Scientist: The target is a globin from Fulvivirga, possibly a single domain of the protein: MDNTLDENLVQKVKDSYGRCLKDGNLIETFYNFFLNSSEEVAAKFADTDFEQQYKLLKHGLNLMILYANQNVVGKAGLTRIQETHNRYHMNIEPYFYDLWRESLIKAVEKHDTKFDEEVKIAWQKLVSFGSDYIIAGY

The starting minibinder is: GPIAVLWFTFKELKEMQKLNKRAAKEIKSSKPDDEKSKKEKKFLLSLLYNMIDDLKDIIEKMEQ

Here is the predicted structure of the unmutated complex.
């Protein structure tokens, strides 16, 4: 697995992310897709304060972008997520990350006015790069 | 209750917040000399300030 992502690919995601945030409720749309992706996902969030959870997800997504950008904050943050999500703590099994990535791409498609196949592939690669790092500690 | 994908303990959030603030301070004081680097600085600061603001609210609630 490659230790870095192409700078142009990362820039494409940064531009798309900015458009999504200006458009509106990216994170809320993500959770609508994610919670409907599986009964097991929905069950994990049954007692969740979503005002707080939206901020945590946005923080996590920002960490993935920073990690892809080779920023120390991103790697430090994803390392902490790796530790808390492993089989000895929250036990977030790898298949949940497939659902997570798919739900995020669907949300980006809904909110990015310039969404196309290149944007889709760029997001897929970036969030796989970040989630693969987390999964490596499972 | 537990958050399936992105969850931090109170201690981890406070440490993350310290790291975010340190990084933002260092980037704010940098003086890039080309347009690509200036845009990168603006992007990184915007991202870090958003992270700092969001964590502030979460940490304050957990201190209750």
């Amino acid at each position: 697995m490659d230790n870095t992502l192409d700078e142009n690919l990362v820039q494409k995601v940064k531009d798309s992310y900015g458009r999504c945030l200006k458009d509106g409720n990216l994170i809320e749309t993500f959770y609508n897709f994610f919670l409907n992706s599986s009964e097991e996902v929905a069950a994990k969030f049954a007692d969740t304060d979503f005002e707080q959870q939206y901020k945590l997800l946005k923080h996590g997504l920002n960490l993935m972008i920073l990690y892809a950008n080779q920023n120390v904050v991103g790697k430090a943050g994803l390392t902490r997520i790796q530790e808390t999500h492993n089989r000895y703590h929250m036990n977030i099994e790898p298949y949940f990350y497939d659902l997570w990535r798919e739900s995020l791409i669907k949300a980006v498609e809904k909110h990015d006015t310039k969404f196309d196949e290149e944007v889709k592939i760029a997001w897929q690669k970036l969030v796989s790069f970040g989630s693969d790092y987390i999964i490596a500690g499972y | 209750g537990p958050i399936a994908v992105l969850w931090f303990t109170f201690k981890e959030l406070k440490e993350m917040q310290k790291l975010n603030k340190r990084a933002a301070k260092e980037i704010k004081s940098s003086k890039p000399d080309d347009e690509k680097s200036k845009k990168e600085k603006k992007f990184l600061l915007s991202l870090l300030y958003n992270m700092i603001d969001d964590l502030k609210d979460i940490i304050e609630k957990m201190e209750q």

All structures and outcomes here come from a prediction model, not from measurement, and real binding may differ.

The first mutant combines Leu13Met, Glu40Gln and Leu55Tyr. Binder Leu13 grazes target Leu56, Glu40 makes a salt bridge to target Lys14 and a hydrogen bond to Asn69, and Leu55 rests on target His59. What happens?

Colleague: Predicted binding is reduced, so the start remains the working design. Met13 has no steady contact, and Tyr55 still meets His59. Neutral Gln40 keeps the hydrogen bond but loses the salt bridge, which may be part of the cost.

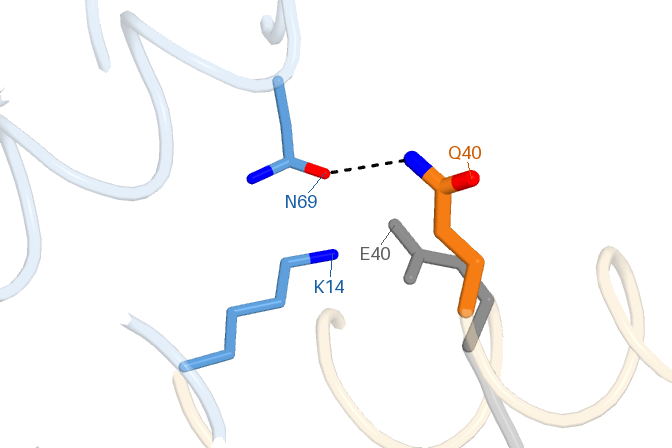
Glu40Gln with target Lys14 and Asn69, the old side chain in gray, the new one in orange and target residues in blue. Only one of the repeated predictions is pictured each time, with dashes for its possible hydrogen bonds; the text counts only contacts that most of the models share.

Scientist: What about Pro2Asn, Val5Met and Leu48Phe? In the binder's N-terminal loop, Pro2 has no steady partner and the Val5 backbone hydrogen-bonds to target His85. Leu48, in its second helix, touches target Val73.

Colleague: Predicted binding is improved, and this becomes the working design. Asn2 hydrogen-bonds to the backbone of target Asp47, Met5 trades the His85 bond for packing on target Leu56, and Phe48 covers target Leu66 as well as Val73. The larger side chains probably bury more nonpolar surface, though the credit can't be divided.

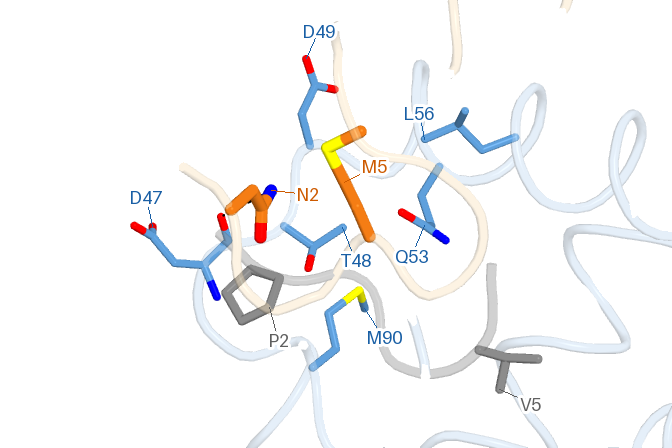
Val5Met and Pro2Asn near target Asp47, Gln53 and Leu56, with the old binder laid onto the new pose.

Scientist: And Trp7Tyr with Phe8Leu, in the same loop? Trp7 now lies against target Gly60 and Ile81, and Phe8 against target Arg80 and Ile81.

Colleague: This is a better predicted binder and takes over as the working design. Tyr7 packs on target Leu56 and Met90, with a backbone hydrogen bond to Thr84, while Leu8 keeps the old partners. Binder Met5 also reaches target Phe34, Ile92 and Tyr97, so the smaller pair may let the loop settle deeper.

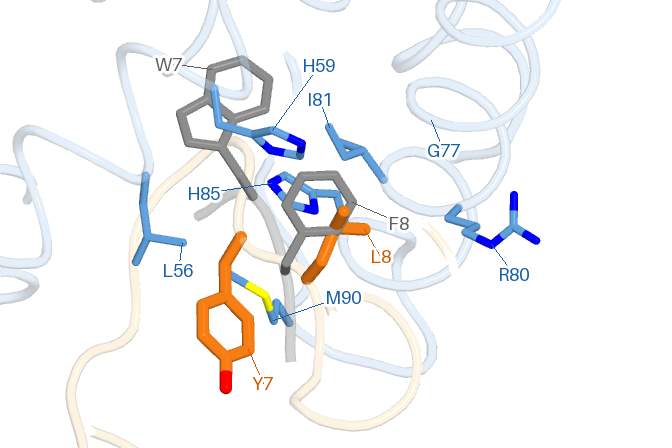
Trp7Tyr and Phe8Leu with target Leu56, Arg80, Ile81 and Met90.

Scientist: Suppose Tyr7Trp accompanies Leu47Val. Tyr7 has those contacts with target Leu56, Met90 and Thr84, and Leu47, in the second helix, sits on target Asn62 and Leu66.

Colleague: That mutant is inferior by the score and is dropped. Val47 keeps both partners, but Trp7 has no steady contact, and binder Met5 loses target Phe34 and Ile92. The bulkier ring may unseat the loop.

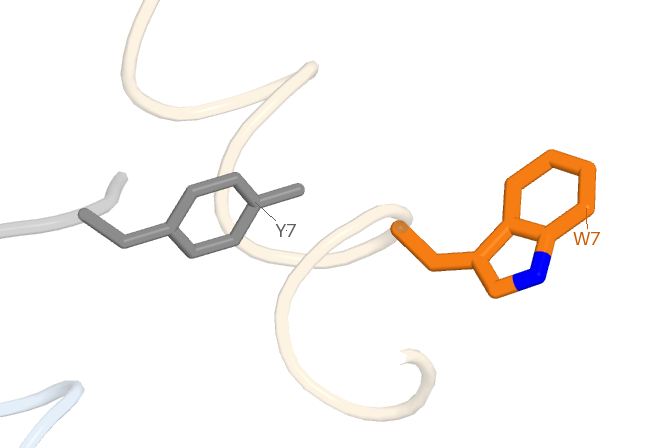
Tyr7Trp, with the old binder laid onto the new pose and no target residue close enough to draw.

Scientist: How do Glu12Leu, Lys36Tyr and Leu47Lys fare? Glu12, in the first helix, leans on target Arg80, Lys36 forms a salt bridge with target Glu7, and Leu47 touches target Asn62 and Leu66.

Colleague: Predicted binding is sharply reduced, and the working design stays. The model can't place this mutant reliably, so there are no new contacts to read. Removing a salt bridge and putting a charge against Leu66 are both plausible causes.

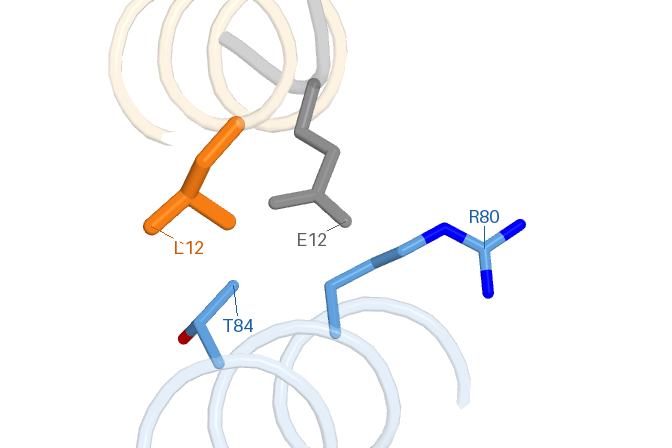
Glu12Leu with target Arg80 and Thr84.

Scientist: Take Phe48Thr and Ile58Tyr, both in the second helix. Phe48 covers target Leu66 and Val73, and Ile58 packs against target Lys55 and Leu56.

Colleague: It is a far poorer predicted binder and is set aside. The binder shifts, Thr48 finds no lasting partner, and Tyr58 lies on target Gln52 and Leu56. Threonine is probably too small and polar for the patch that phenylalanine covers, though Tyr58 could also drive the shift.

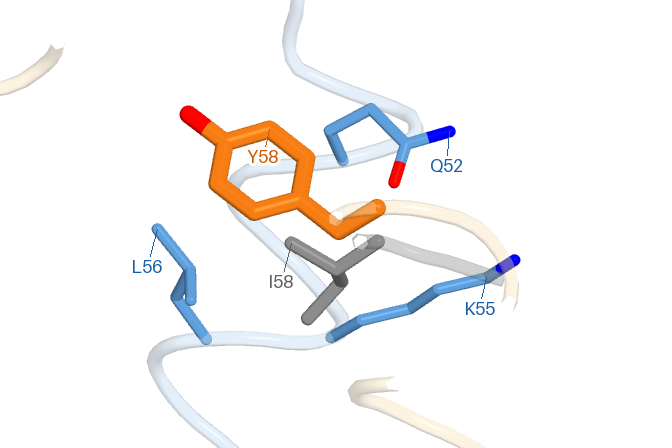
Ile58Tyr with target Gln52, Lys55 and Leu56.

Scientist: What does Leu13Ile do alone? In the working design, Leu13 of the first helix touches target Leu56.

Colleague: Predicted binding is essentially unchanged, so Leu13 stays. Isoleucine touches the same residue, which suggests this contact tolerates a different branching pattern.

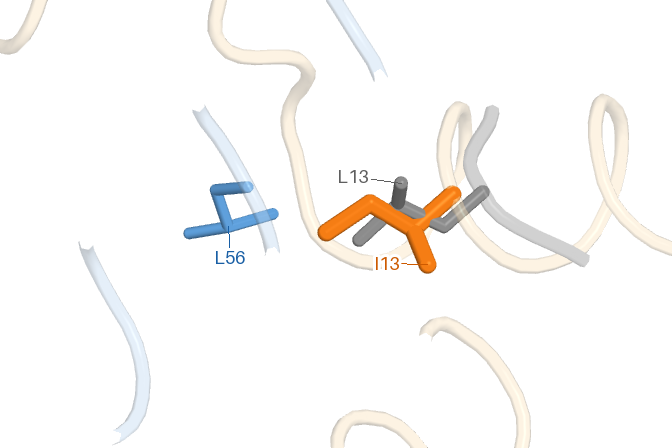
Leu13Ile with target Leu56.

Scientist: Then consider Glu40Val, Leu55Ser and Ile58Val. Glu40 bonds to target Lys14 and Asn69, Leu55 rests on target His59, and Ile58 meets target Lys55 and Leu56.

Colleague: Together they are predicted to diminish binding and aren't kept. Val58 holds its partners and adds target Gln52, but Val40 loses both polar bonds and Ser55 only brushes His59. As in the first mutant, positions 40 and 55 change together, so either could be responsible.

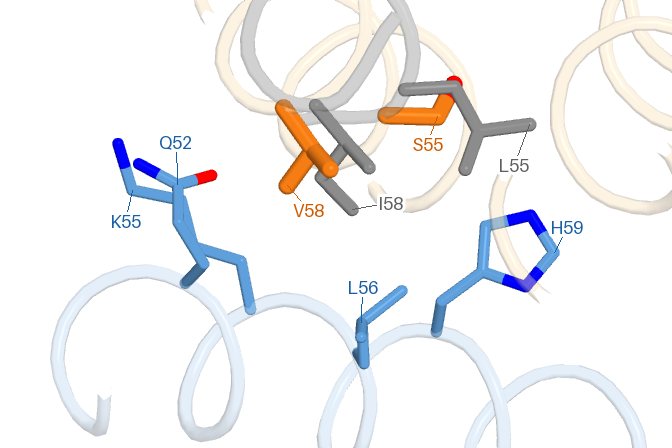
Ile58Val and Leu55Ser with target Gln52, Lys55, Leu56 and His59.

Scientist: What of Leu6Val with Phe48Leu? Leu6 sits among target Gly60, Met64, Ile81 and Trp100, its backbone hydrogen-bonded to His85. Phe48 spans target Leu66 and Val73.

Colleague: The pair is far inferior by the score and is discarded. Val6 leaves that pocket and touches only target Leu56, while Leu48 reaches only Val73. Both substitutions shrink a hydrophobic side chain, and valine seems too short to anchor the loop.

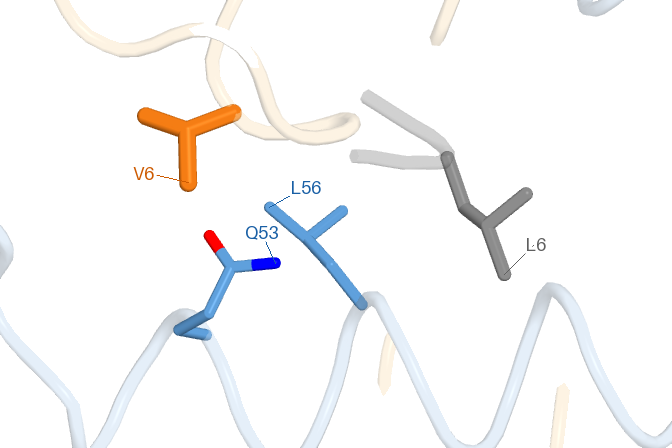
Leu6Val near target Gln53 and Leu56, with the old binder laid onto the new pose.

Scientist: And Lys61Val, near the binder's C-terminus? Lys61 forms a salt bridge with target Asp49 and packs on Gln52.

Colleague: Predicted binding stays about level, and Lys61 is retained. Valine loses the salt bridge and just skims Gln52. An ion pair at the edge of an interface may add little, since water competes for both charges.

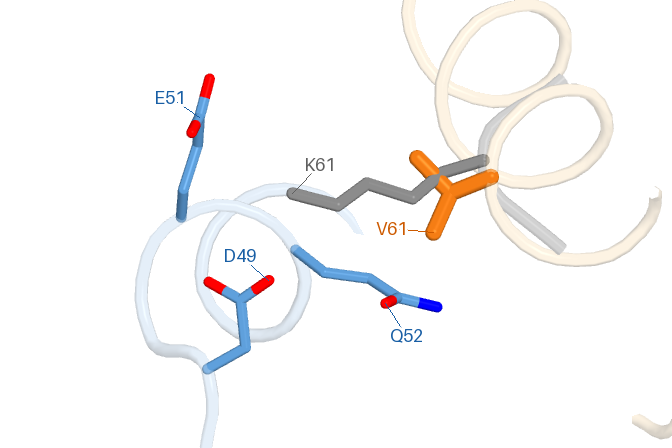
Lys61Val with target Asp49, Glu51 and Gln52.

Scientist: How about Leu8Glu, Leu47His and Ile58Thr? Leu8 contacts target Arg80 and Ile81, Leu47 target Asn62 and Leu66, and Ile58 target Lys55 and Leu56.

Colleague: Predicted binding is greatly reduced, so none carries forward. No dependable binding arrangement emerges. Each substitution puts a polar group where a hydrocarbon side chain packed, which probably makes burial costly.

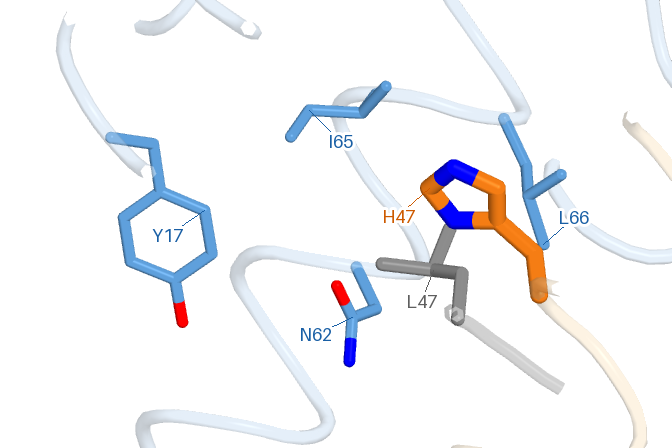
Leu47His with target Tyr17, Asn62, Ile65 and Leu66.

Scientist: Another mutant has Asn2His, Ala4Leu and Asp54Glu. Asn2 now just brushes target Thr48 and Asp49, and Ala4 tucks against target Phe45 and Gln53. Asp54 touches target Lys55 and forms a salt bridge with Lys58.

Colleague: It is a much poorer predicted binder and is passed over. Glu54 preserves the salt bridge, while His2 only grazes target Met90, and Leu4 loses Phe45 and makes only glancing contacts. Leucine may be too large for alanine's place, but it isn't tried alone.

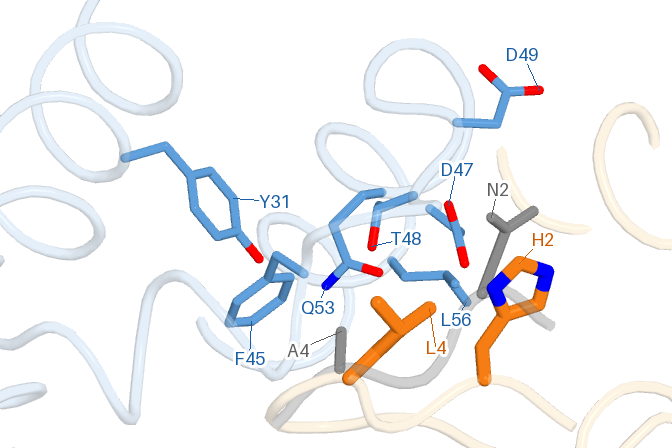
Ala4Leu and Asn2His near target Phe45, Thr48, Asp49 and Gln53.

Scientist: What about Met51Ile by itself? Met51, midway along the second helix, lies across target His59, Asn62 and Leu66.

Colleague: That substitution is predicted to diminish binding severely, so Met51 stays. Of those partners, Ile51 keeps only Asn62. Both residues are hydrophobic, so shape is the likely issue: methionine's long, flexible chain reaches surfaces that the shorter, β-branched isoleucine can't.

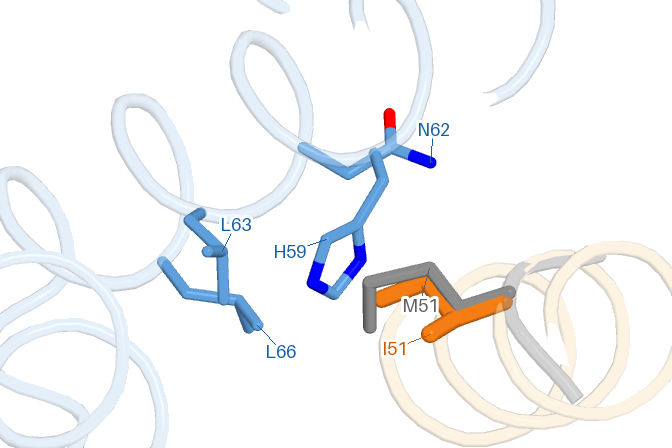
Met51Ile with target His59, Asn62, Leu63 and Leu66.

Scientist: And Ile3Leu with Phe48Trp? Ile3 lightly touches target Lys44, Phe45 and Met90, while Phe48 packs on target Leu66 and Val73.

Colleague: By the score it is far inferior, and the working design holds. Leu3 packs on Lys44 and Met90 and forms a backbone hydrogen bond with Lys44, and Trp48 keeps both partners. Binder Leu6 exchanges target Trp100 for Leu57, but the contacts don't clearly explain so large a drop.

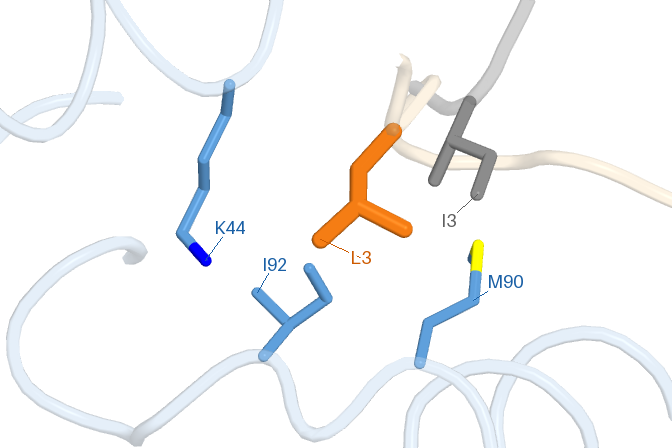
Ile3Leu with target Lys44, Met90 and Ile92.

Scientist: What happens with Leu19Gln and Asn50Arg? Leu19, in the first helix, skims target Val73, Ala76 and Arg80, and Asn50 skims target Lys58 and Asn62.

Colleague: Predicted binding is heavily reduced, and neither is adopted. Gln19 still grazes Val73 and Ala76, while Arg50 turns toward target Tyr17 and Leu21. Binder Leu6 loses target Trp100, and Leu8 loses Ile81. Repulsion between Arg50 and target Lys58 might contribute, as might a polar residue beside Val73.

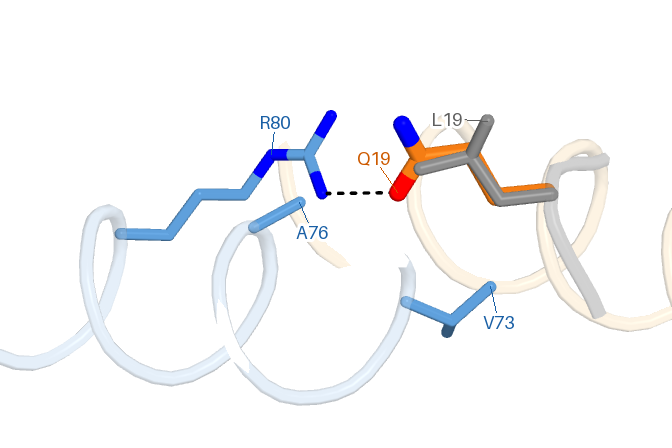
Leu19Gln with target Val73, Ala76 and Arg80.

Scientist: Consider Phe43Leu and Ile58Ala, toward opposite ends of the second helix. Phe43 lies on target Lys14 and Ile65, and Ile58 on target Lys55 and Leu56.

Colleague: This is a far weaker predicted binder, with no trustworthy placement on the target, and it is dropped. Trimming both side chains presumably removes packing that holds the helix down.

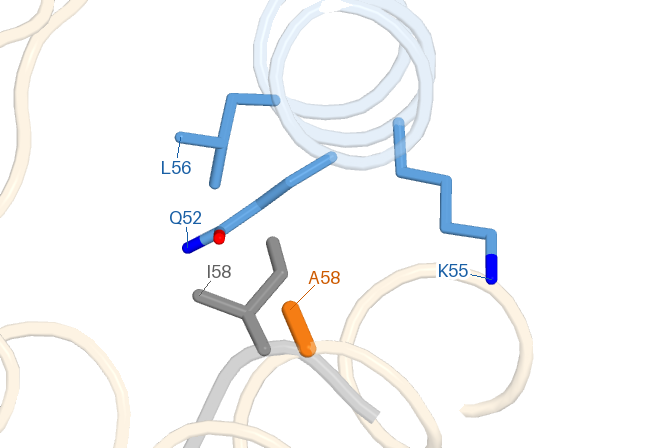
Ile58Ala with target Gln52, Lys55 and Leu56.

Scientist: How does Leu13Phe with Asn50Asp compare? Leu13 touches target Leu56, and Asn50 is in slight contact with target Lys58 and Asn62.

Colleague: Predicted binding is about the same, so the working design stands. Phe13 stays on Leu56, and Asp50 gains a salt bridge to Lys58. Binder Asp54 already pairs with that lysine, so another acid may add little. Binder Leu6 loses target Trp100 here too, so that loss alone needn't be costly.

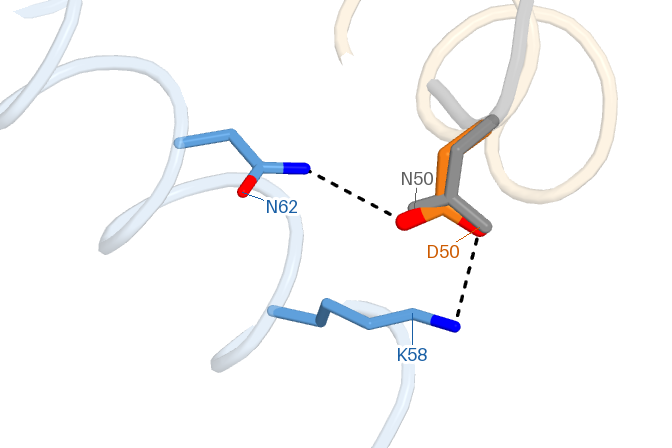
Asn50Asp with target Lys58 and Asn62.

Scientist: What about Tyr7Trp paired with Ile58Gln? Tyr7 packs on target Leu56 and Met90 and bonds through its backbone to Thr84. Ile58 meets target Lys55 and Leu56.

Colleague: The pair is predicted to diminish binding greatly and isn't kept. The binder changes position, Trp7 only brushes Thr84, and Gln58 touches just target Gln52. Binder Met5 again loses target Phe34 and Ile92. Both residues leave Leu56, which probably needs nonpolar cover.

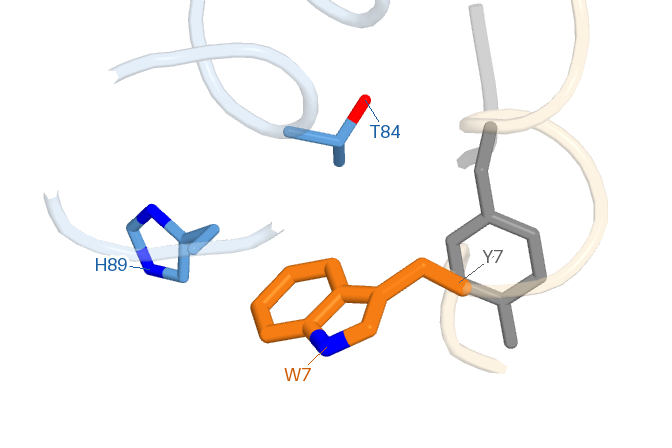
Tyr7Trp near target Thr84 and His89, with the old binder laid onto the new pose.

Scientist: And Leu6Phe alone? Leu6 occupies the pocket lined by target Gly60, Met64, Ile81 and Trp100, with its backbone bonded to His85.

Colleague: It is predicted to boost binding and becomes the working design. Phe6 keeps all those contacts and adds packing on target Leu57 and His85. Binder Met5 loses target Phe34 but gains Phe45 and Leu57. The ring seems to fill the pocket more fully, consistent with the smaller valine slipping out.

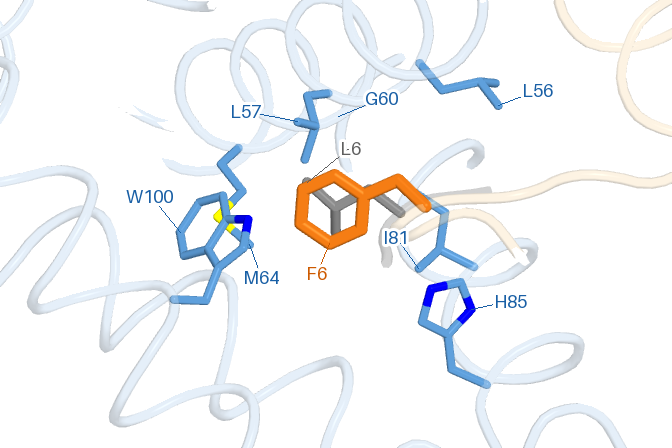
Leu6Phe with target Leu57, Gly60, Met64, Ile81, His85 and Trp100.

Scientist: Which design is best overall?

Colleague: That one, which carries Pro2Asn, Val5Met, Leu6Phe, Trp7Tyr, Phe8Leu and Leu48Phe. It is a far better predicted binder than the start, and its interface is modelled with confidence.

Its sequence is: GNIAMFYLTFKELKEMQKLNKRAAKEIKSSKPDDEKSKKEKKFLLSLFYNMIDDLKDIIEKMEQ

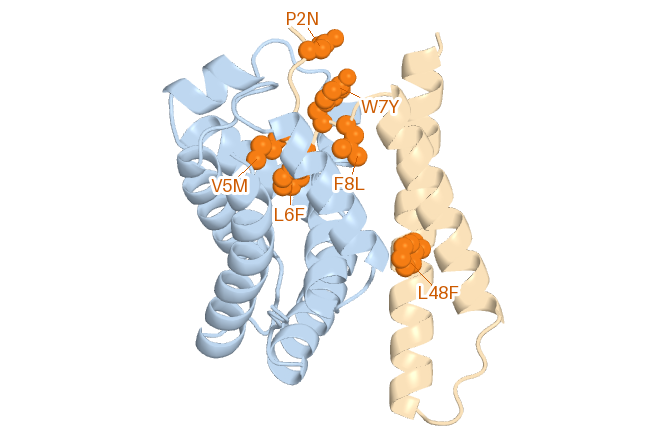
The final complex, with the target in pale blue, the binder in pale orange and side chains that differ from the start as orange spheres.

Scientist: So what does this target want from a binder?

Colleague: The predictions favor a hydrophobic loop seated in the target's pocket. Binder Phe6 has the most direct support, fitting among target Leu57, Met64, Ile81 and Trp100. Beside it, a long, flexible Met5 reaches target Phe45, Ile92 and Tyr97, and the backbones of Phe6 and Tyr7 bond to target His85 and Thr84. Once the loop is seated, tyrosine appears preferable to tryptophan at 7, with a small residue at 4 and leucine at 8.

Along the second helix, they favor well-fitted nonpolar side chains: methionine rather than isoleucine at 51, Phe43 on target Ile65, Leu47 and Phe48 around target Leu66, and Ile58 on target Leu56. An acid at 40, facing target Lys14, also looks worth keeping, while binder positions 13 and 61 tolerate some change.

They disfavor shrinking the hydrophobic anchors or making them polar, and extra bulk isn't automatically useful, as the tryptophan mutants suggest. Apart from positions 6 and 51, these preferences rest on combined substitutions and are less certain.